Biochemist: The target is the ribosome assembly RNA-binding protein YhbY from Mycoplasmatota: MRPVEKGLPMNTLTGKQKSHLRSLAMKKKPLFRIGKEGITPTLLAAIDDYITKNELLKIAFLDASGIVIEELAEALAKLDIAVVQTIGKNFVVYRRNPKLEHGIELPR

The starting design is a 75-residue minibinder: MKLTEEEVIEIATKAVKRAEKNGEGEYPFDSVFEEVKKELEARGSDYSDPVVIRIVTDVMEKVVEEEEEEEEENN

The predicted pose of the binder on its target:
């Protein structure tokens, strides 16, 4: 009864793995800033392109509201991107890319 | 007056640095992208949106890296 179903989320992360990713992101400045326009197709395309090559990304809300945060989380889930940390108005997000030669190594 | 990729990079660099310094909601990613896109359209350039997105993203990464390196050297 415990086989992992096909089509499961691609980013199933343990707490230890999230902590590792947070540590890697702690020194980085936010790359993308989200304002009152919210989550747009243009923003999502930029996130998708960057995270494909780098796996880890820090995003900042400049005009944070509950509506923008919820839209981001929903849109990221559709792209299989996990939110691994929220630090104030910063989001650390991750999507594993097994095709990368030197991708981020996660602890067990 | 034809825009080169270097001129697009310069346009994007100015937009990104302004947004980084202000830290206000006036210059989010979409504002930077639209600022760059409008400048390109005004000059008759036909760079596609995916190309502009890639350039803006690459510029953002480089600007952040340069600022981190400058802070390290100045200390």
């Amino acid at each position: 009864m415990r086989p992992v179903e096909k089509g499961l989320p691609m980013n199933t992360l343990t707490g230890k793995q999230k902590s590792h990713l947070r540590s890697l992101a702690m020194k980085k400045k936010p790359l993308f800033r989200i304002g009152k326009e919210g989550i747009t197709p243009t923003l999502l395309a930029a996130i998708d392109d960057y995270i494909t090559k780098n796996e880890l990304l820090k995003i900042a809300f400049l005009d944070a509201s509950g509506i923008v945060i919820e839209e981001l989380a929903e849109a990221l889930a559709k792209l299989d991107i996990a939110v691994v940390q929220t630090i104030g108005k910063n989001f650390v997000v991750y999507r594993r890319n097994p095709k990368l030669e030197h991708g981020i190594e996660l602890p067990r | 007056m034809k825009l080169t990729e270097e001129e697009v990079i310069e346009i994007a660099t100015k937009a990104v640095k302004r947004a980084e310094k202000n830290g206000e909601g006036e210059y989010p990613f979409d504002s930077v992208f639209e600022e760059v896109k409008k400048e390109l359209e005004a000059r008759g350039s036909d760079y596609s949106d995916p190309v502009v997105i890639r350039i803006v993203t690459d510029v953002m990464e480089k600007v952040v890296e340069e600022e981190e390196e400058e802070e390290e050297e100045n200390n």

Where do they meet?

Structural biologist: Binder Phe29 sits against target Phe32, Thr42, Leu43 and Ala46, beside a strand carrying Arg33. The binder's third helix runs past target Tyr50 to the loop around Lys29. All structures and binding outcomes here are predicted, not measured.

Biochemist: The first round is p.Met60Ala. Binder Met60 grazes target Leu31 and Phe32. Is affinity gained or lost?

Structural biologist: Lost, by prediction, and no reliable pose emerges. Methionine may support the binder's own core.

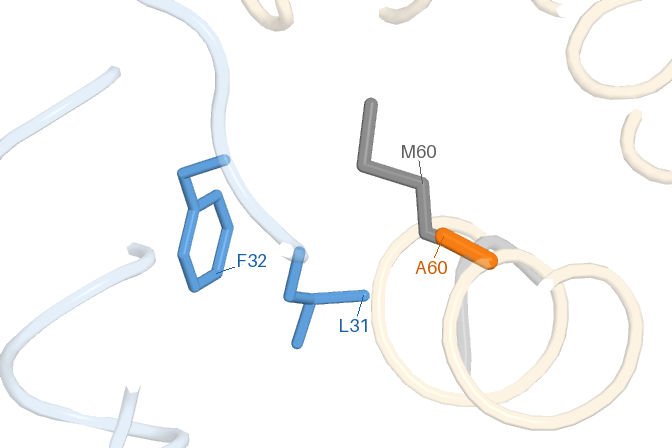
Substitution p.Met60Ala near target Leu31 and Phe32, with the old side chain gray, the new orange and target residues blue. Each close-up shows one of several predicted models, with close polar atoms joined by dashes; the text follows the consensus of the predictions, so the two can differ.

Biochemist: Binder Tyr27 brushes target Leu62. Does p.Tyr27Leu at least match the starting design?

Structural biologist: It surpasses it in predicted binding and becomes the current lead. Leucine only skims target Arg33 and Leu62, but binder Glu26 now rests against Arg33, so the smaller residue may let the loop settle.

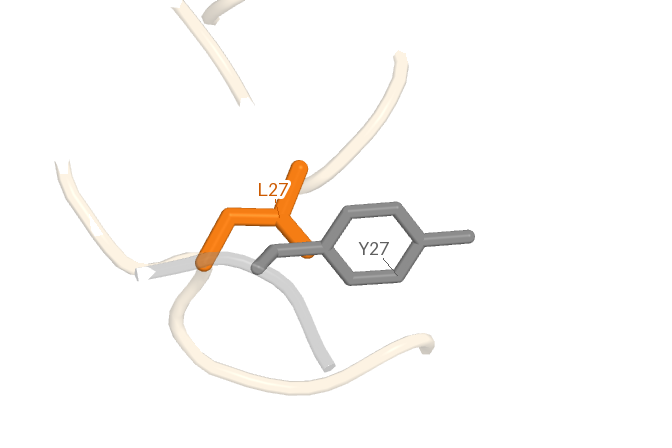
The binder around p.Tyr27Leu.

Biochemist: Binder Glu71 forms a salt bridge with target Lys29. Does p.Glu71Lys impair binding?

Structural biologist: Yes, predicted binding suffers. The new lysine has no stable partner, probably because like charges repel. Binder Glu68 also loses its hydrogen bond to Lys29's backbone, and Glu26 leaves target Arg33.

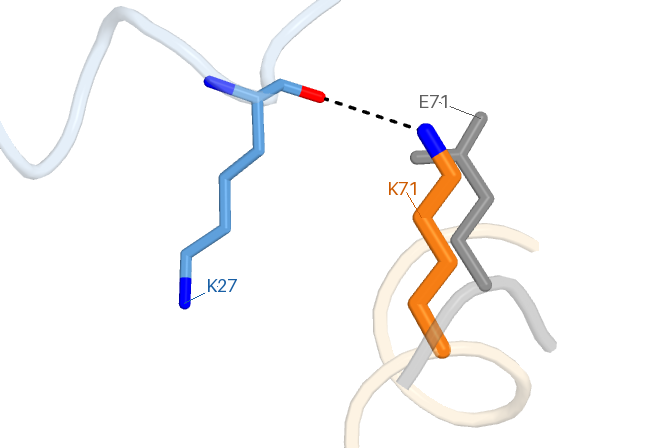
Substitution p.Glu71Lys near target Lys27, with the old binder superposed on the new pose.

Biochemist: Next come p.Glu26Tyr, p.Phe29Leu and p.Glu61Asn together. Binder Glu26 pairs with target Arg33, Phe29 fills the patch around target Phe32, and Glu61 leans on target Tyr50. Is less affinity retained?

Structural biologist: Far less, as modelled, with no trustworthy pose. Shrinking the central aromatic ring is a plausible cause, but the three effects cannot be separated.

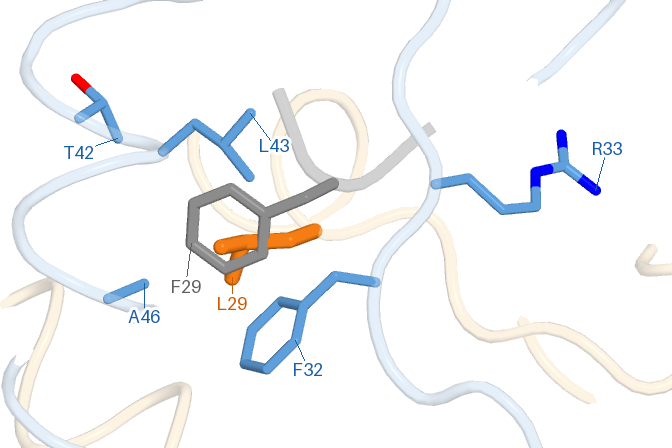
Substitution p.Phe29Leu with target Phe32, Arg33, Thr42, Leu43 and Ala46.

Biochemist: In the current lead, binder Met60 just reaches target Leu31. Summarise the consequence of p.Met60Ala here.

Structural biologist: Greatly reduced predicted binding, without a dependable pose. So faint a contact hardly explains that.

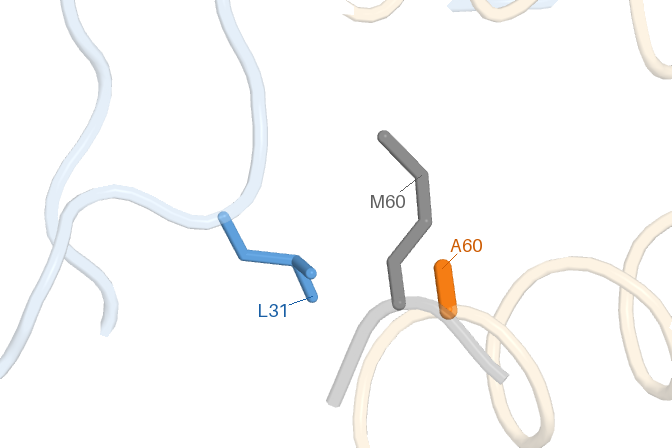
Substitution p.Met60Ala near target Leu31.

Biochemist: Binder Asp30 touches target Glu37 and hydrogen-bonds to Thr40. Would p.Asp30Glu loosen the grip?

Structural biologist: No, the computed grip stays about the same. Glutamate keeps both contacts, so either carboxylate seems to serve. The current lead retains aspartate.

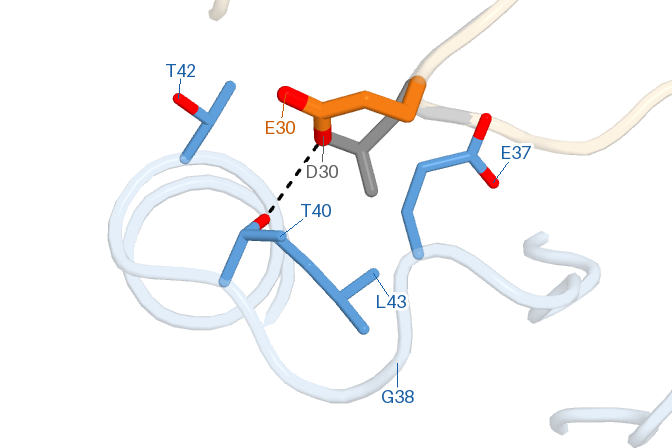
Substitution p.Asp30Glu with target Glu37, Gly38, Thr40, Thr42 and Leu43.

Biochemist: Now p.Lys17Arg, p.Pro50Leu and p.Asn75Gln, all at positions without lasting target contact. Does affinity rise or fall?

Structural biologist: Predicted affinity rises, and all three join the current lead. None engages the target steadily, but binder Arg54 gains a salt bridge to target Asp49, despite nearing the like-charged Lys53, while binder Glu26 slips off target Arg33. Removing proline may steady the third helix, though no substitution can be credited individually.

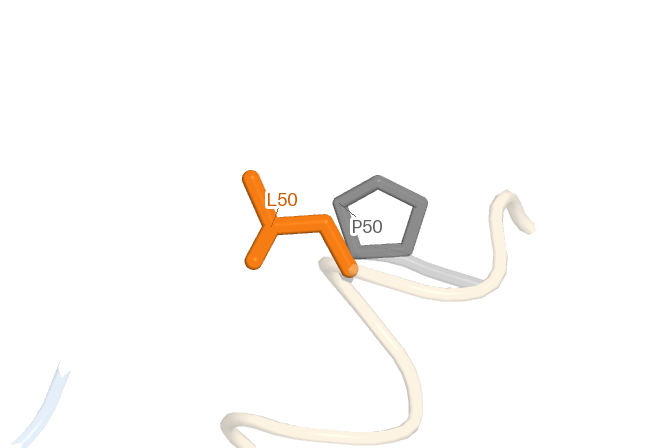
The binder around p.Pro50Leu.

Biochemist: Take p.Glu26Gln, p.Ser31Glu and p.Arg54Met. Binder Glu26 now lies against target Leu62, Ser31 grazes target Glu37, and Arg54 pairs with target Asp49. Does this variant equal the current lead?

Structural biologist: No, the prediction falls far short and offers no credible pose. Losing the salt bridge or placing an acid beside target Glu37 could hurt, as could the glutamine.

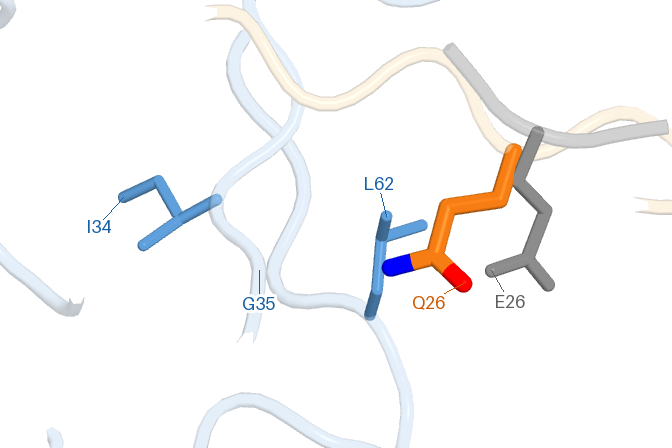
Substitution p.Glu26Gln, superposed on the earlier pose, with target Ile34, Gly35 and Leu62.

Biochemist: Binder Gly23, in the first helix, has no steady target contact. Is p.Gly23Thr harmful?

Structural biologist: No, modelled binding improves greatly, making this the current lead. Threonine also stays clear of the target, but binder Glu26 gains a hydrogen bond to target Arg33 involving backbone. Binder Ile53 picks up target Ala45, while Thr57 leaves target Phe32. Replacing flexible glycine may organise the loop that follows.

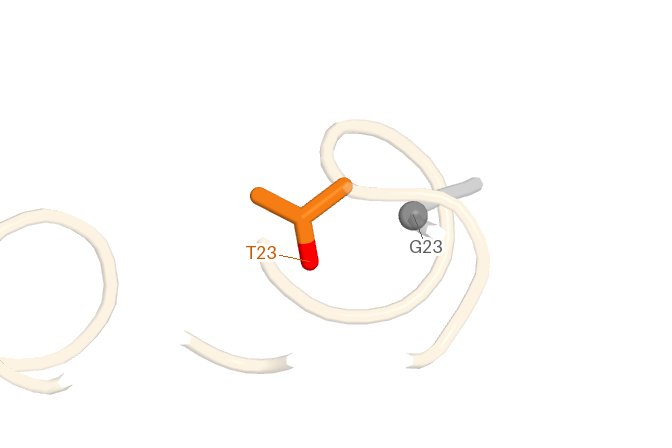
The binder around p.Gly23Thr.

Biochemist: With binder Glu26 making that bond to target Arg33, does p.Glu26Thr retain less affinity?

Structural biologist: Yes, much less is predicted. Threonine scarcely reaches Arg33, and binder Pro28 leaves target Leu62, although binder Asp58 gains a salt bridge to target Lys53. A short, branched side chain may distort the loop.

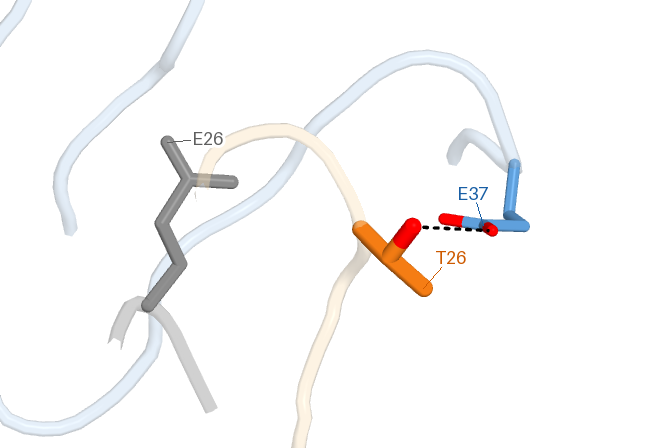
Substitution p.Glu26Thr near target Glu37, with the old binder superposed on the new pose.

Biochemist: Consider p.Ile53Val, p.Val63Ile and p.Val64His. Binder Ile53 covers target Thr42, Ala45 and Ala46, Val63 has no regular partner, and Val64 meets target Lys29 and Leu31. What is the net effect?

Structural biologist: Reduced binding, as computed. Val53 and His64 keep those partners, histidine adds a hydrogen bond to Lys29's backbone, and Ile63 remains unengaged. The bond to target Arg33 shifts from binder Glu26 to Gly25, and binder Leu50 loses the contact it has by now with target Asp49. The fit seems rearranged, with no single culprit evident.

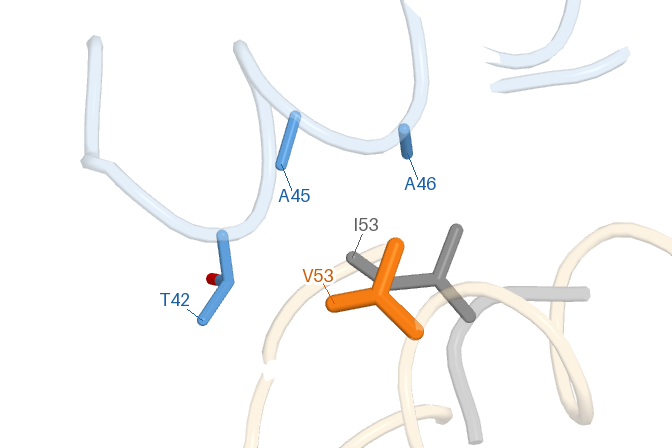
Substitution p.Ile53Val with target Thr42, Ala45 and Ala46.

Biochemist: Binder Thr57 rests on target Tyr50. Would p.Thr57Val weaken the hold?

Structural biologist: Yes, the predicted hold weakens sharply. Valine keeps Tyr50 and adds target Phe32, so the contacts give no explanation. The shapes are similar, which suggests threonine's hydroxyl matters.

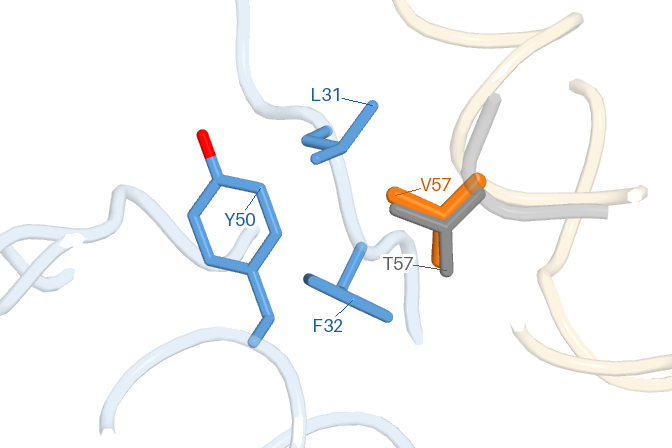
Substitution p.Thr57Val with target Leu31, Phe32 and Tyr50.

Biochemist: Back to binder Glu71 and its salt bridge with target Lys29. Does p.Glu71Trp gain or lose affinity?

Structural biologist: It is expected to lose affinity. Tryptophan finds no lasting contact. Since both a neutral and a positive replacement lose ground, the negative charge is probably what counts.

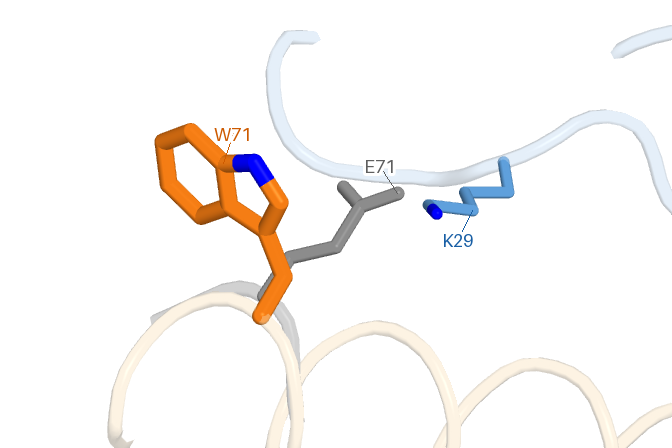
Substitution p.Glu71Trp near target Lys29.

Biochemist: Binder Val64 nestles against target Lys29 and Leu31. Does p.Val64His alone keep up with the current lead?

Structural biologist: No, it falls well short in predicted binding. Histidine keeps only Leu31, the bond to target Arg33 again moves to binder Gly25, and binder Ile53 loses target Ala45. The larger, polar ring probably displaces the binder in both histidine variants.

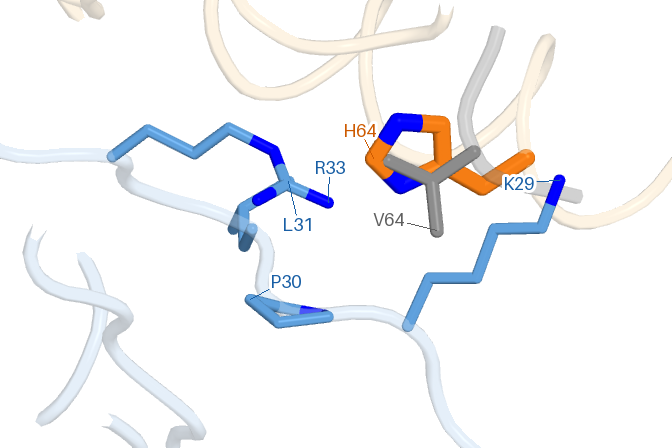
Substitution p.Val64His with target Lys29, Pro30, Leu31 and Arg33.

Biochemist: Binder Glu61 touches target Leu31 and hydrogen-bonds to Tyr50. Does p.Glu61Val damage binding?

Structural biologist: Yes, severely in the prediction. Valine touches both but cannot accept the tyrosine's hydrogen bond. Binder Leu50 and Arg54 stop packing against target Asp49, and Glu26 loses its bond to target Arg33. A long, polar side chain may hold this helix in position.

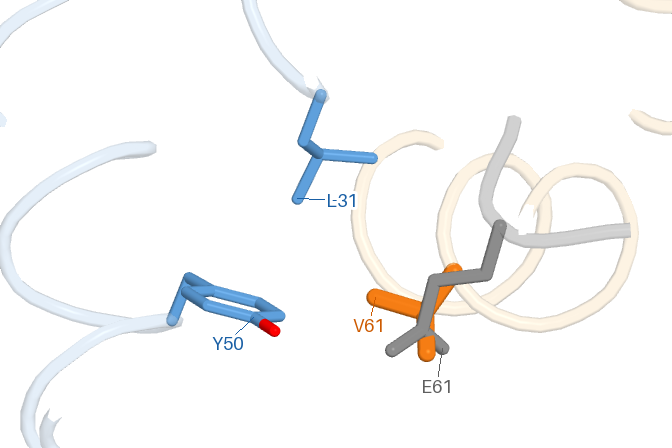
Substitution p.Glu61Val with target Leu31 and Tyr50.

Biochemist: Binder Glu67 forms a salt bridge with target Arg33. Does p.Glu67Asp leave less affinity?

Structural biologist: Yes, computed affinity drops. Aspartate keeps the charge but loses the bridge, presumably for lack of reach. Binder Val64 also leaves target Leu31, and Glu68 loses target Lys28 and its bond to Lys29's backbone.

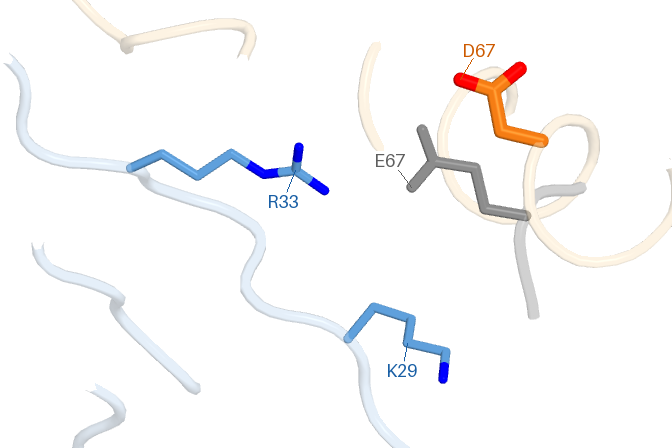
Substitution p.Glu67Asp with target Lys29 and Arg33.

Biochemist: Binder Met60 now lightly touches target Leu31 and Arg33. What does p.Met60Ala do in this background?

Structural biologist: Predicted binding is greatly reduced, again with no reliable pose. Repeated losses from such slight contact suggest a structural role for methionine.

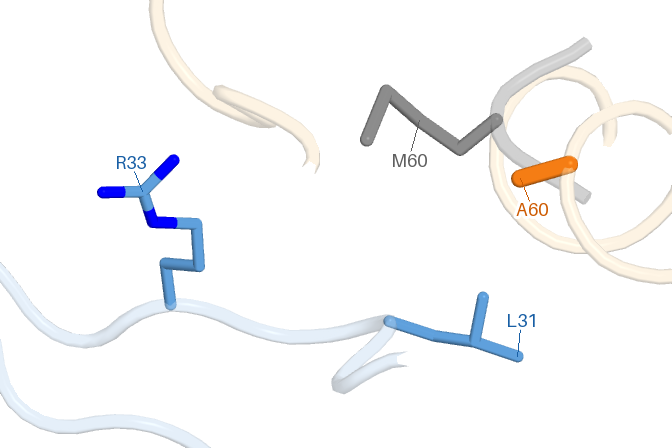
Substitution p.Met60Ala with target Leu31 and Arg33.

Biochemist: Which design is best overall?

Structural biologist: The one carrying p.Lys17Arg, p.Gly23Thr, p.Tyr27Leu, p.Pro50Leu and p.Asn75Gln. It is predicted to bind far better than the start, with a confidently modelled interface: MKLTEEEVIEIATKAVRRAEKNTEGELPFDSVFEEVKKELEARGSDYSDLVVIRIVTDVMEKVVEEEEEEEEENQ

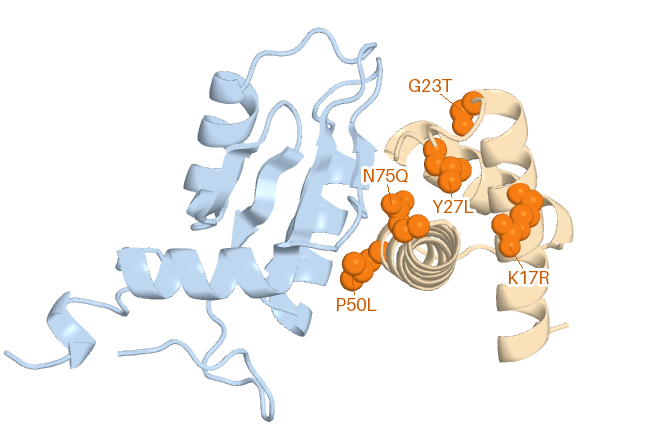
The final complex, with the target pale blue, the binder pale orange and side chains differing from the start as orange spheres.

Biochemist: So what does this target want from a binder?

Structural biologist: The predictions favor a hydrophobic centre with a polar rim. Binder Phe29 covers the patch around target Phe32 and pairs backbones with Arg33, while binder Phe33 and Ile53 cover target Thr42, though none of these is changed alone. Compact Val64 suits target Lys29 and Leu31, and polar Thr57 and Glu61 suit target Tyr50.

At the rim, binder Glu26 and Glu67 engage target Arg33, Glu68 and Glu71 engage target Lys29, and Arg54 meets target Asp49. Either acid at binder position 30 serves target Thr40. The gains come from positions with little direct contact, probably by shaping the binder, notably Thr23 and Leu27.

The predictions argue against trimming Met60, shortening Glu67, removing the charge at 71, or putting threonine at 26, histidine at 64, or valine at 57 or 61.